Designing a nanobody against a ferredoxin subunit

The target was the ferredoxin subunit of a non-heme iron oxygenase from Actinomycetota, and the binder was a 116-residue nanobody.

Target sequence: MGADQVERGDVVEVRVDGCQLAIVRTQGDAYFAMDALCTHGRANLAEGFVDGDEIECPKHNGRFNVATGEAVAHPAKVSVRTHPCQVRDGRVEVQL

Starting nanobody: EVQLVESGGGLVQAGGSLGLSCSASGLTVSRKRNGWYRQAPGKQREFVARINRYGNTGYADTVKGRFTISRDNAKNTVYLQMNSLKPEDTAVYYCSSRDPGPDAYWGQGTLVTVSS

Folding the sequences together gives this model.
Amino acid sequence: MGADQVERGDVVEVRVDGCQLAIVRTQGDAYFAMDALCTHGRANLAEGFVDGDEIECPKHNGRFNVATGEAVAHPAKVSVRTHPCQVRDGRVEVQL
Amino acid sequence: EVQLVESGGGLVQAGGSLGLSCSASGLTVSRKRNGWYRQAPGKQREFVARINRYGNTGYADTVKGRFTISRDNAKNTVYLQMNSLKPEDTAVYYCSSRDPGPDAYWGQGTLVTVSS
């Protein structure tokens, strides 16, 4: 996908090799890739909200660090898998 | 053909209020993620407010508590109510509409100028 297709402070869904991913672009212009489906209840993180370095699930009130996938709120530890990604030649590249 | 048309921009004094509208045709706003973004001269476009198809809202820290996004599904229109305006809110305001995927529709923008 093109890097400009995701706005700063926003998230979009992409499908790469049959995998549903959420691509986050922070206000700091950093790109991160996470599994789009929340581990509980199959909420789509691409419908959530980016807040700093965190993303909030739209259905389950979970917040996750976009770089690590780790749950931010105590006492729950429901992590989301992340994938290495980079911007190259104006495109977001994800390593699955 | 999809069109998004912003309106309501203008000149307002600091501390004032202004309401923006984004009228949509060719798509149904209640089924989309809708957002407002702004771009000040010489700066990059930045996120302002977002409403998803579930009705959940999100705001940039710089506008939280002052701006409110809403939509009227019967009029197929998205709104941005801006209160307690500051000179740093001066920008061209754009509305957007999208599915969760990377493709998005954008309006042409409406200018908001906040004078001190």

The site included the target's acidic E7, D10, E13 and E47, the aromatic F49, and a loop bearing P58 and K59. Residues are numbered sequentially along each chain, without an antibody numbering scheme. All structures and outcomes here were computed, and none was confirmed by experiment.

Round 1 tried R50→Y in the binder's CDR2, where arginine formed a salt bridge with target D10 and lay against F49. With tyrosine introduced, predicted affinity fell. No reliable pose emerged, but losing the charge beside D10 was a plausible cause.

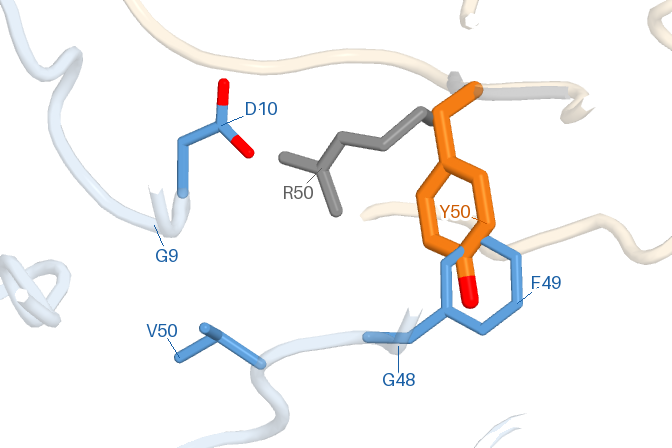
R50→Y overlaid on the earlier pose near target D10 and F49, with the old side chain gray, the new one orange and target residues blue. In every panel, a dashed line is a polar contact in that particular model; the text follows the consensus of the predictions, so the two can differ.

Round 2 made R33→P in CDR1. This arginine paired with target D10, hydrogen-bonded to the V11 backbone and touched E47. The variant was predicted to bind more loosely. Its placement was uncertain, though proline could supply neither the charge nor the hydrogen bond.

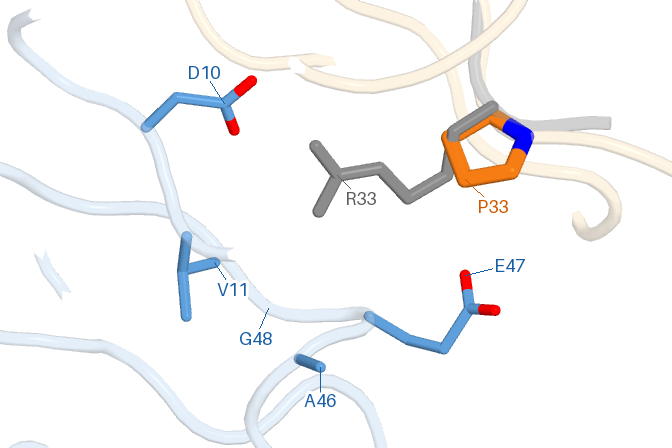
R33→P overlaid on the earlier pose near target D10, V11 and E47.

Round 3 tested R53→S in CDR2, at a salt bridge to target E47. When serine went in, computed affinity held, and the starting design remained the running best. The pose was unreliable, but the outcome suggested that this bridge was dispensable.

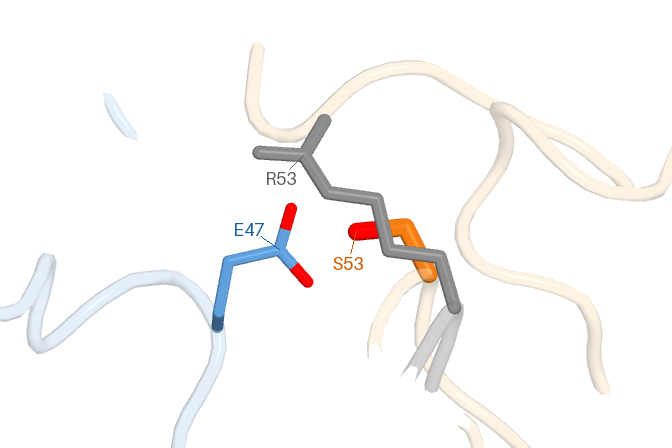
R53→S beside target E47.

Round 4 tried P102→E in CDR3, where proline rested on target M1 and Q5. The prediction read as a probable loss in affinity. There was no trustworthy pose, but an added negative charge may have suited this acidic surface poorly.

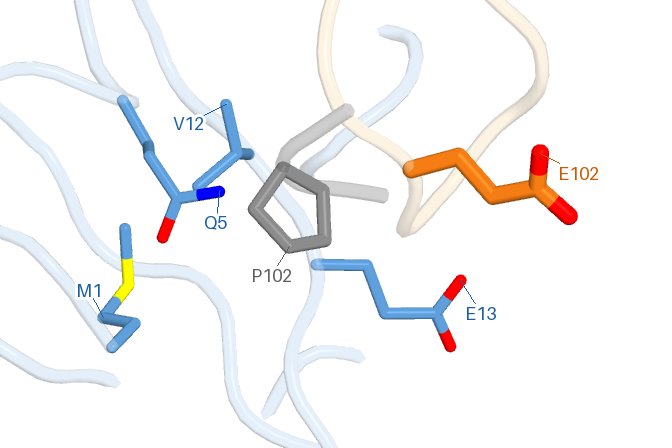
P102→E overlaid on the earlier pose near target M1, Q5 and E13.

Round 5 made T57→P at a CDR2 residue that only grazed target F49. The modelled outcome was no real change in binding, and proline was not kept. The pose was uncertain, though threonine had offered little contact to lose.

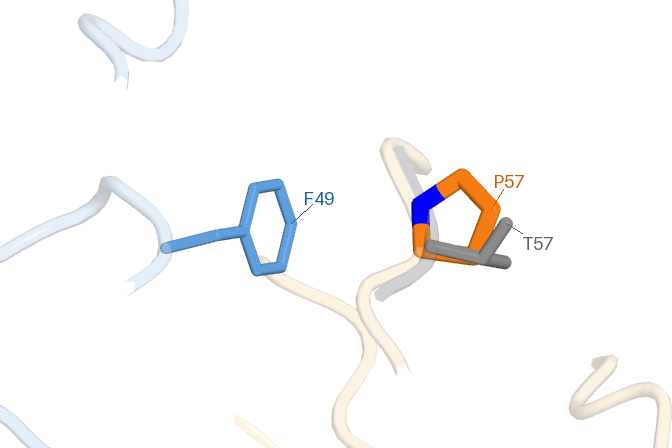
T57→P near target F49.

Round 6 tested R33→Q, returning to the arginine that met target D10, V11 and E47. In the model, this appeared to impair binding. No dependable pose resulted. Glutamine can donate hydrogen bonds, so arginine's charge or reach probably mattered.

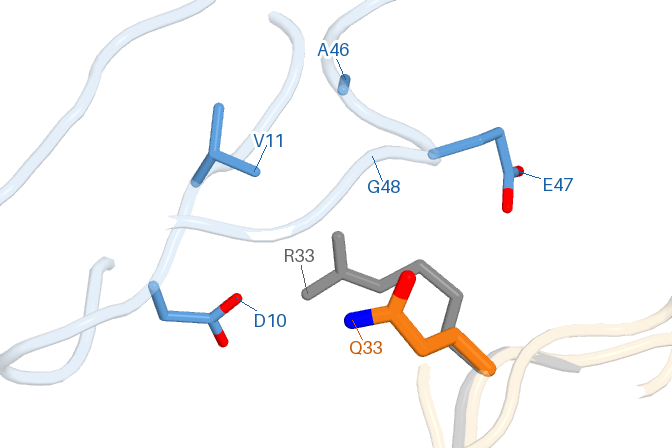
R33→Q overlaid on the earlier pose near target D10, V11 and E47.

Round 7 tried P100→V in CDR3, where proline touched target E47 and made a backbone-to-backbone hydrogen bond with E13. With valine introduced, predicted affinity rose, and the variant became the running best. Valine kept both contacts and also packed against E13 and A46, although binder Y37 lost its hydrogen bond to D10. The branched, nonpolar side chain probably filled this spot better.

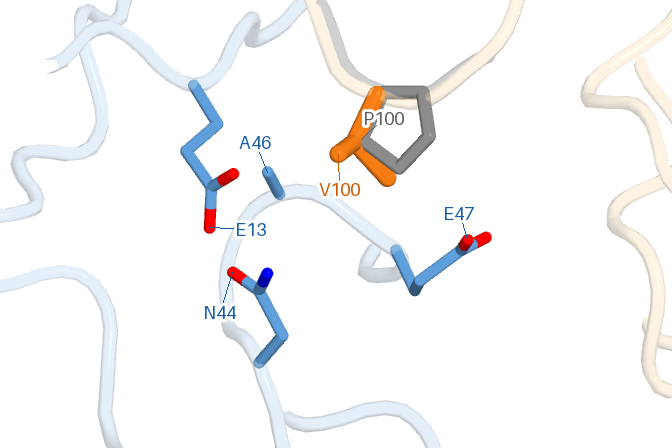
P100→V among target E13, A46 and E47.

Round 8 made G58→N in CDR2, where glycine scarcely reached target F49. The variant was predicted to bind more tightly and was carried forward. Asparagine lay against F49, so covering more of the ring was the likely benefit. The gain came even though binder R53 lost its salt bridge to E47.

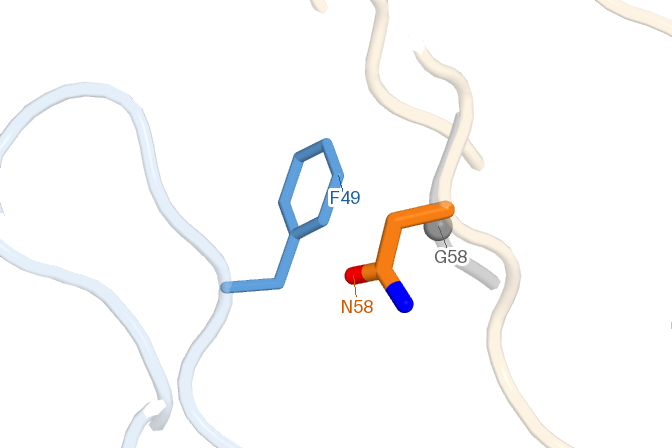
G58→N beside target F49.

Round 9 tested N56→G, at another CDR2 residue resting on target F49. When glycine went in, computed affinity held, and the running best stayed as it was. Contact with F49 nearly vanished, suggesting that this asparagine had contributed little.

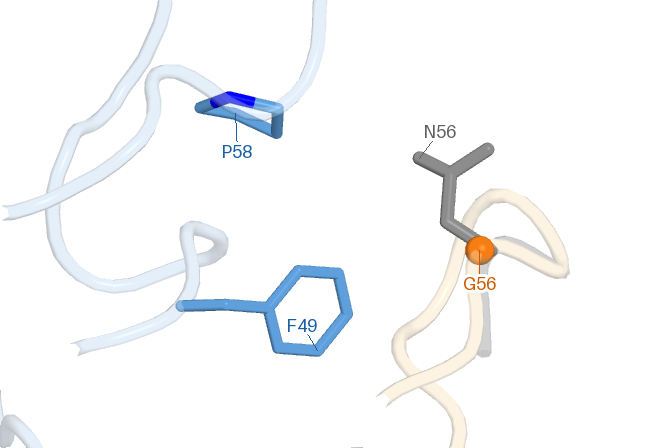
N56→G near target F49 and P58.

Round 10 tried N56→Q at that same contact with target F49. The prediction pointed to a probable gain in affinity, and glutamine joined V100 and N58 in the running best. One methylene longer than asparagine, it touched both F49 and target P58, and that added reach likely explained the gain.

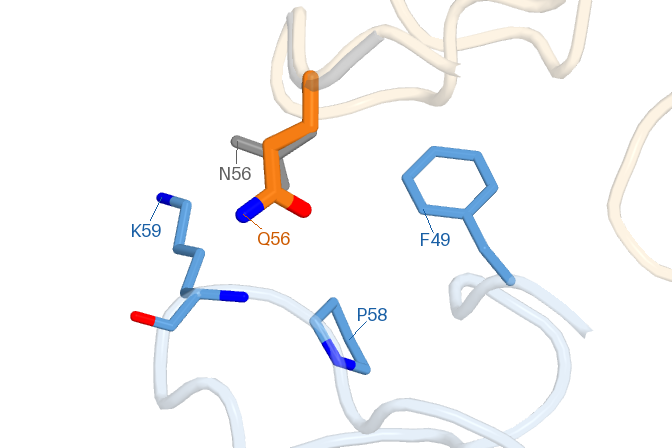
N56→Q beside target F49 and P58.

Round 11 made Y54→L in CDR2, where tyrosine now lay against target E47, P58 and K59. The modelled outcome was a large loss of binding. Leucine left E47 and only brushed the other two, probably lacking the ring's span. Binder R33 also lost its hydrogen bonds to the E47 and G48 backbone, and new bonds elsewhere, including the R53 bridge to E47, did not compensate.

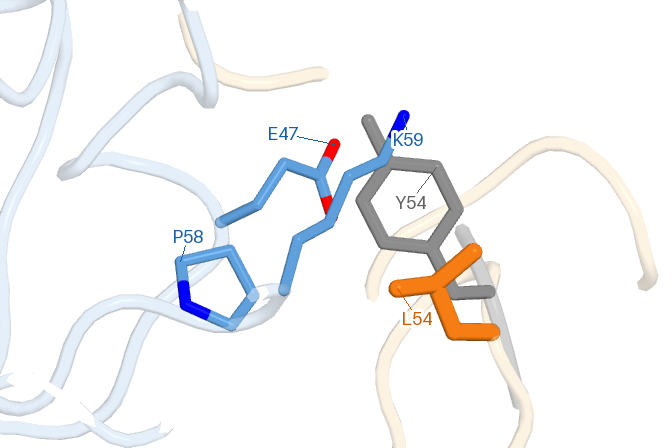
Y54→L near target E47, P58 and K59.

Round 12 tested R53→A, where the binder's arginine now packed against target E47 without a salt bridge. In the model, this appeared to weaken binding. Alanine made a backbone hydrogen bond to E47, and binder R33 gained a bridge to it. Lost packing may have counted in this newer background, but the contacts did not explain why serine had been tolerated earlier.

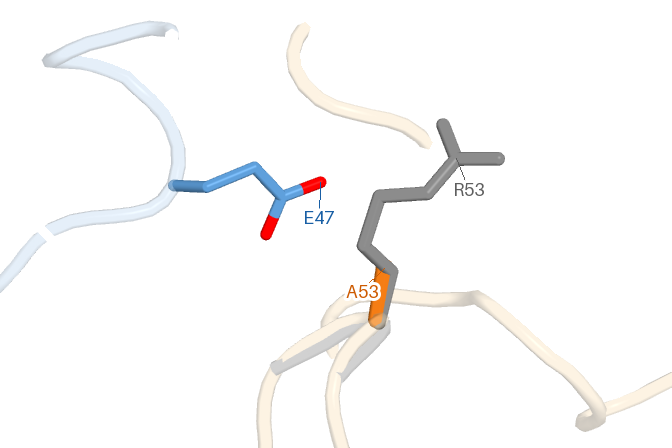
R53→A beside target E47.

Round 13 tried Y54→R, again at the ring spanning target E47, P58 and K59. With arginine introduced, predicted affinity fell sharply. It made only glancing contact with P58, while binder R33 and N52 lost hydrogen bonds to the backbone around E47. Like leucine, it seemed unable to replace a broad, flat ring, and K59 may also have repelled it.

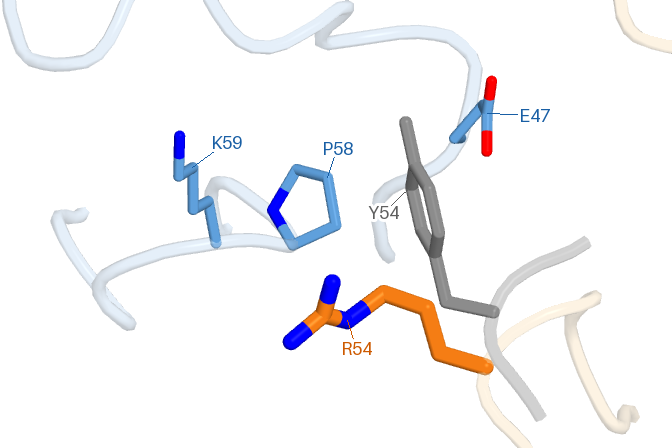
Y54→R near target E47, P58 and K59.

Round 14 made Q56→W, where the binder's glutamine touched target F49 and P58. The variant was predicted to bind far more loosely. Tryptophan kept F49 but traded P58 for K59. Since tiny glycine had been tolerated here, excess bulk was a likelier cause than the lost contact alone.

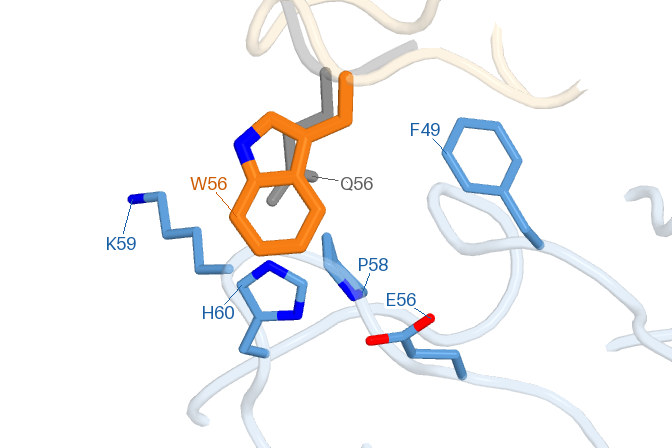
Q56→W near target F49, P58 and K59.

Round 15 repeated R50→Y on the running best, whose arginine still paired with target D10 and lay against F49. When tyrosine went in, computed affinity dropped steeply. It kept F49 and hydrogen-bonded to the backbone of target V50, but lost D10. As in round 1, the missing charge pair was the likely reason.

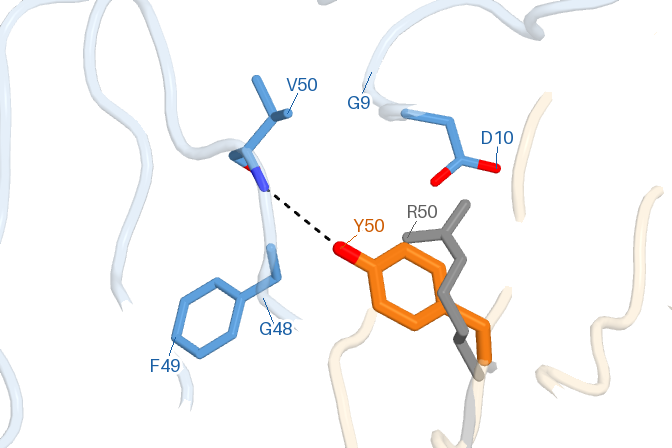
R50→Y near target D10, F49 and V50.

Round 16 tested R33→Y. The binder's arginine now bridged to target D10 and hydrogen-bonded to the backbone of A46, E47 and G48. The prediction read as a probable large loss in affinity. The pose was unreliable, but tyrosine, like proline and glutamine, presumably could not combine a positive charge with several hydrogen bonds.

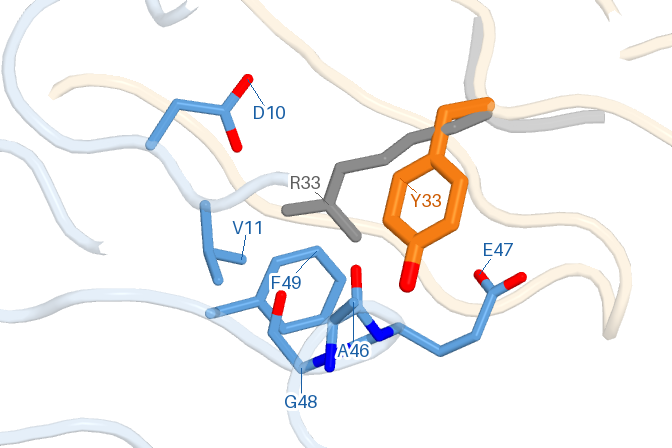
R33→Y overlaid on the earlier pose near target D10, A46, E47 and G48.

Round 17 tried N52→F in CDR2, where asparagine hydrogen-bonded to the backbone of target E47 and touched F49. The modelled outcome was a large loss of binding. Phenylalanine packed on G48 and F49 but could not make that bond. Its bulk probably disturbed its neighbours too, since binder R33 lost two backbone hydrogen bonds and R50 left F49.

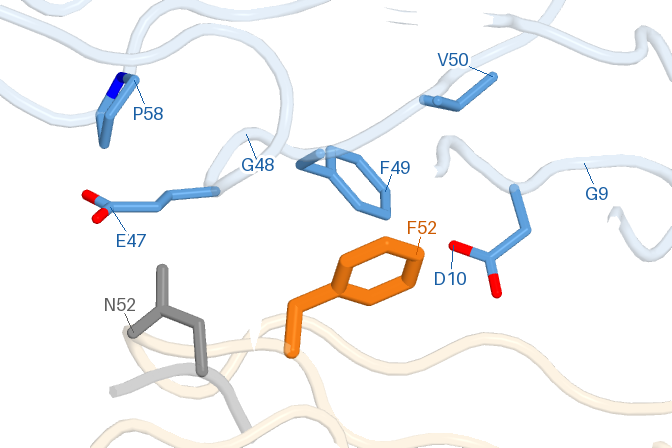
N52→F near target E47, G48 and F49.

The overall best was the round 10 design, carrying P100→V, G58→N and N56→Q. It was predicted to bind far better than the start, with moderate confidence in the modelled interface.

Final nanobody: EVQLVESGGGLVQAGGSLGLSCSASGLTVSRKRNGWYRQAPGKQREFVARINRYGQTNYADTVKGRFTISRDNAKNTVYLQMNSLKPEDTAVYYCSSRDVGPDAYWGQGTLVTVSS

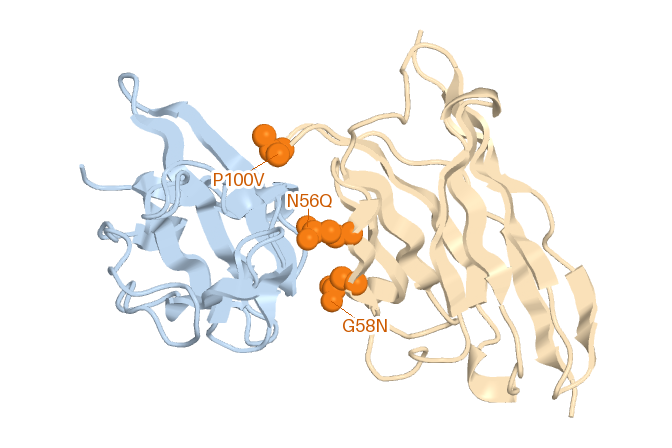
The final complex, with the target pale blue, the binder pale orange and the side chains that differ from the start as orange spheres.

For this target, the predictions favored arginines at binder positions 33 and 50 to pair with target D10, with R33 also bonding to the backbone from A46 to G48. They favored a small hydrogen-bonding asparagine at 52 and a broad tyrosine ring at 54. Modest additions in packing helped: valine at 100 against target E13 and A46, asparagine at 58 against F49, and glutamine at 56 reaching P58. Binder R98 at D10, and Y37, R45 and W106 at E7, also contributed contacts but were never varied.

The predictions argued against removing the charge at 33 or 50, replacing the ring at 54 with leucine or arginine, placing bulky aromatics at 52 or 56, and putting glutamate at 102. Arginine was preferred to alanine at 53, but its salt bridge to target E47 was a poor guide, since it reappeared in several variants predicted to bind much more weakly.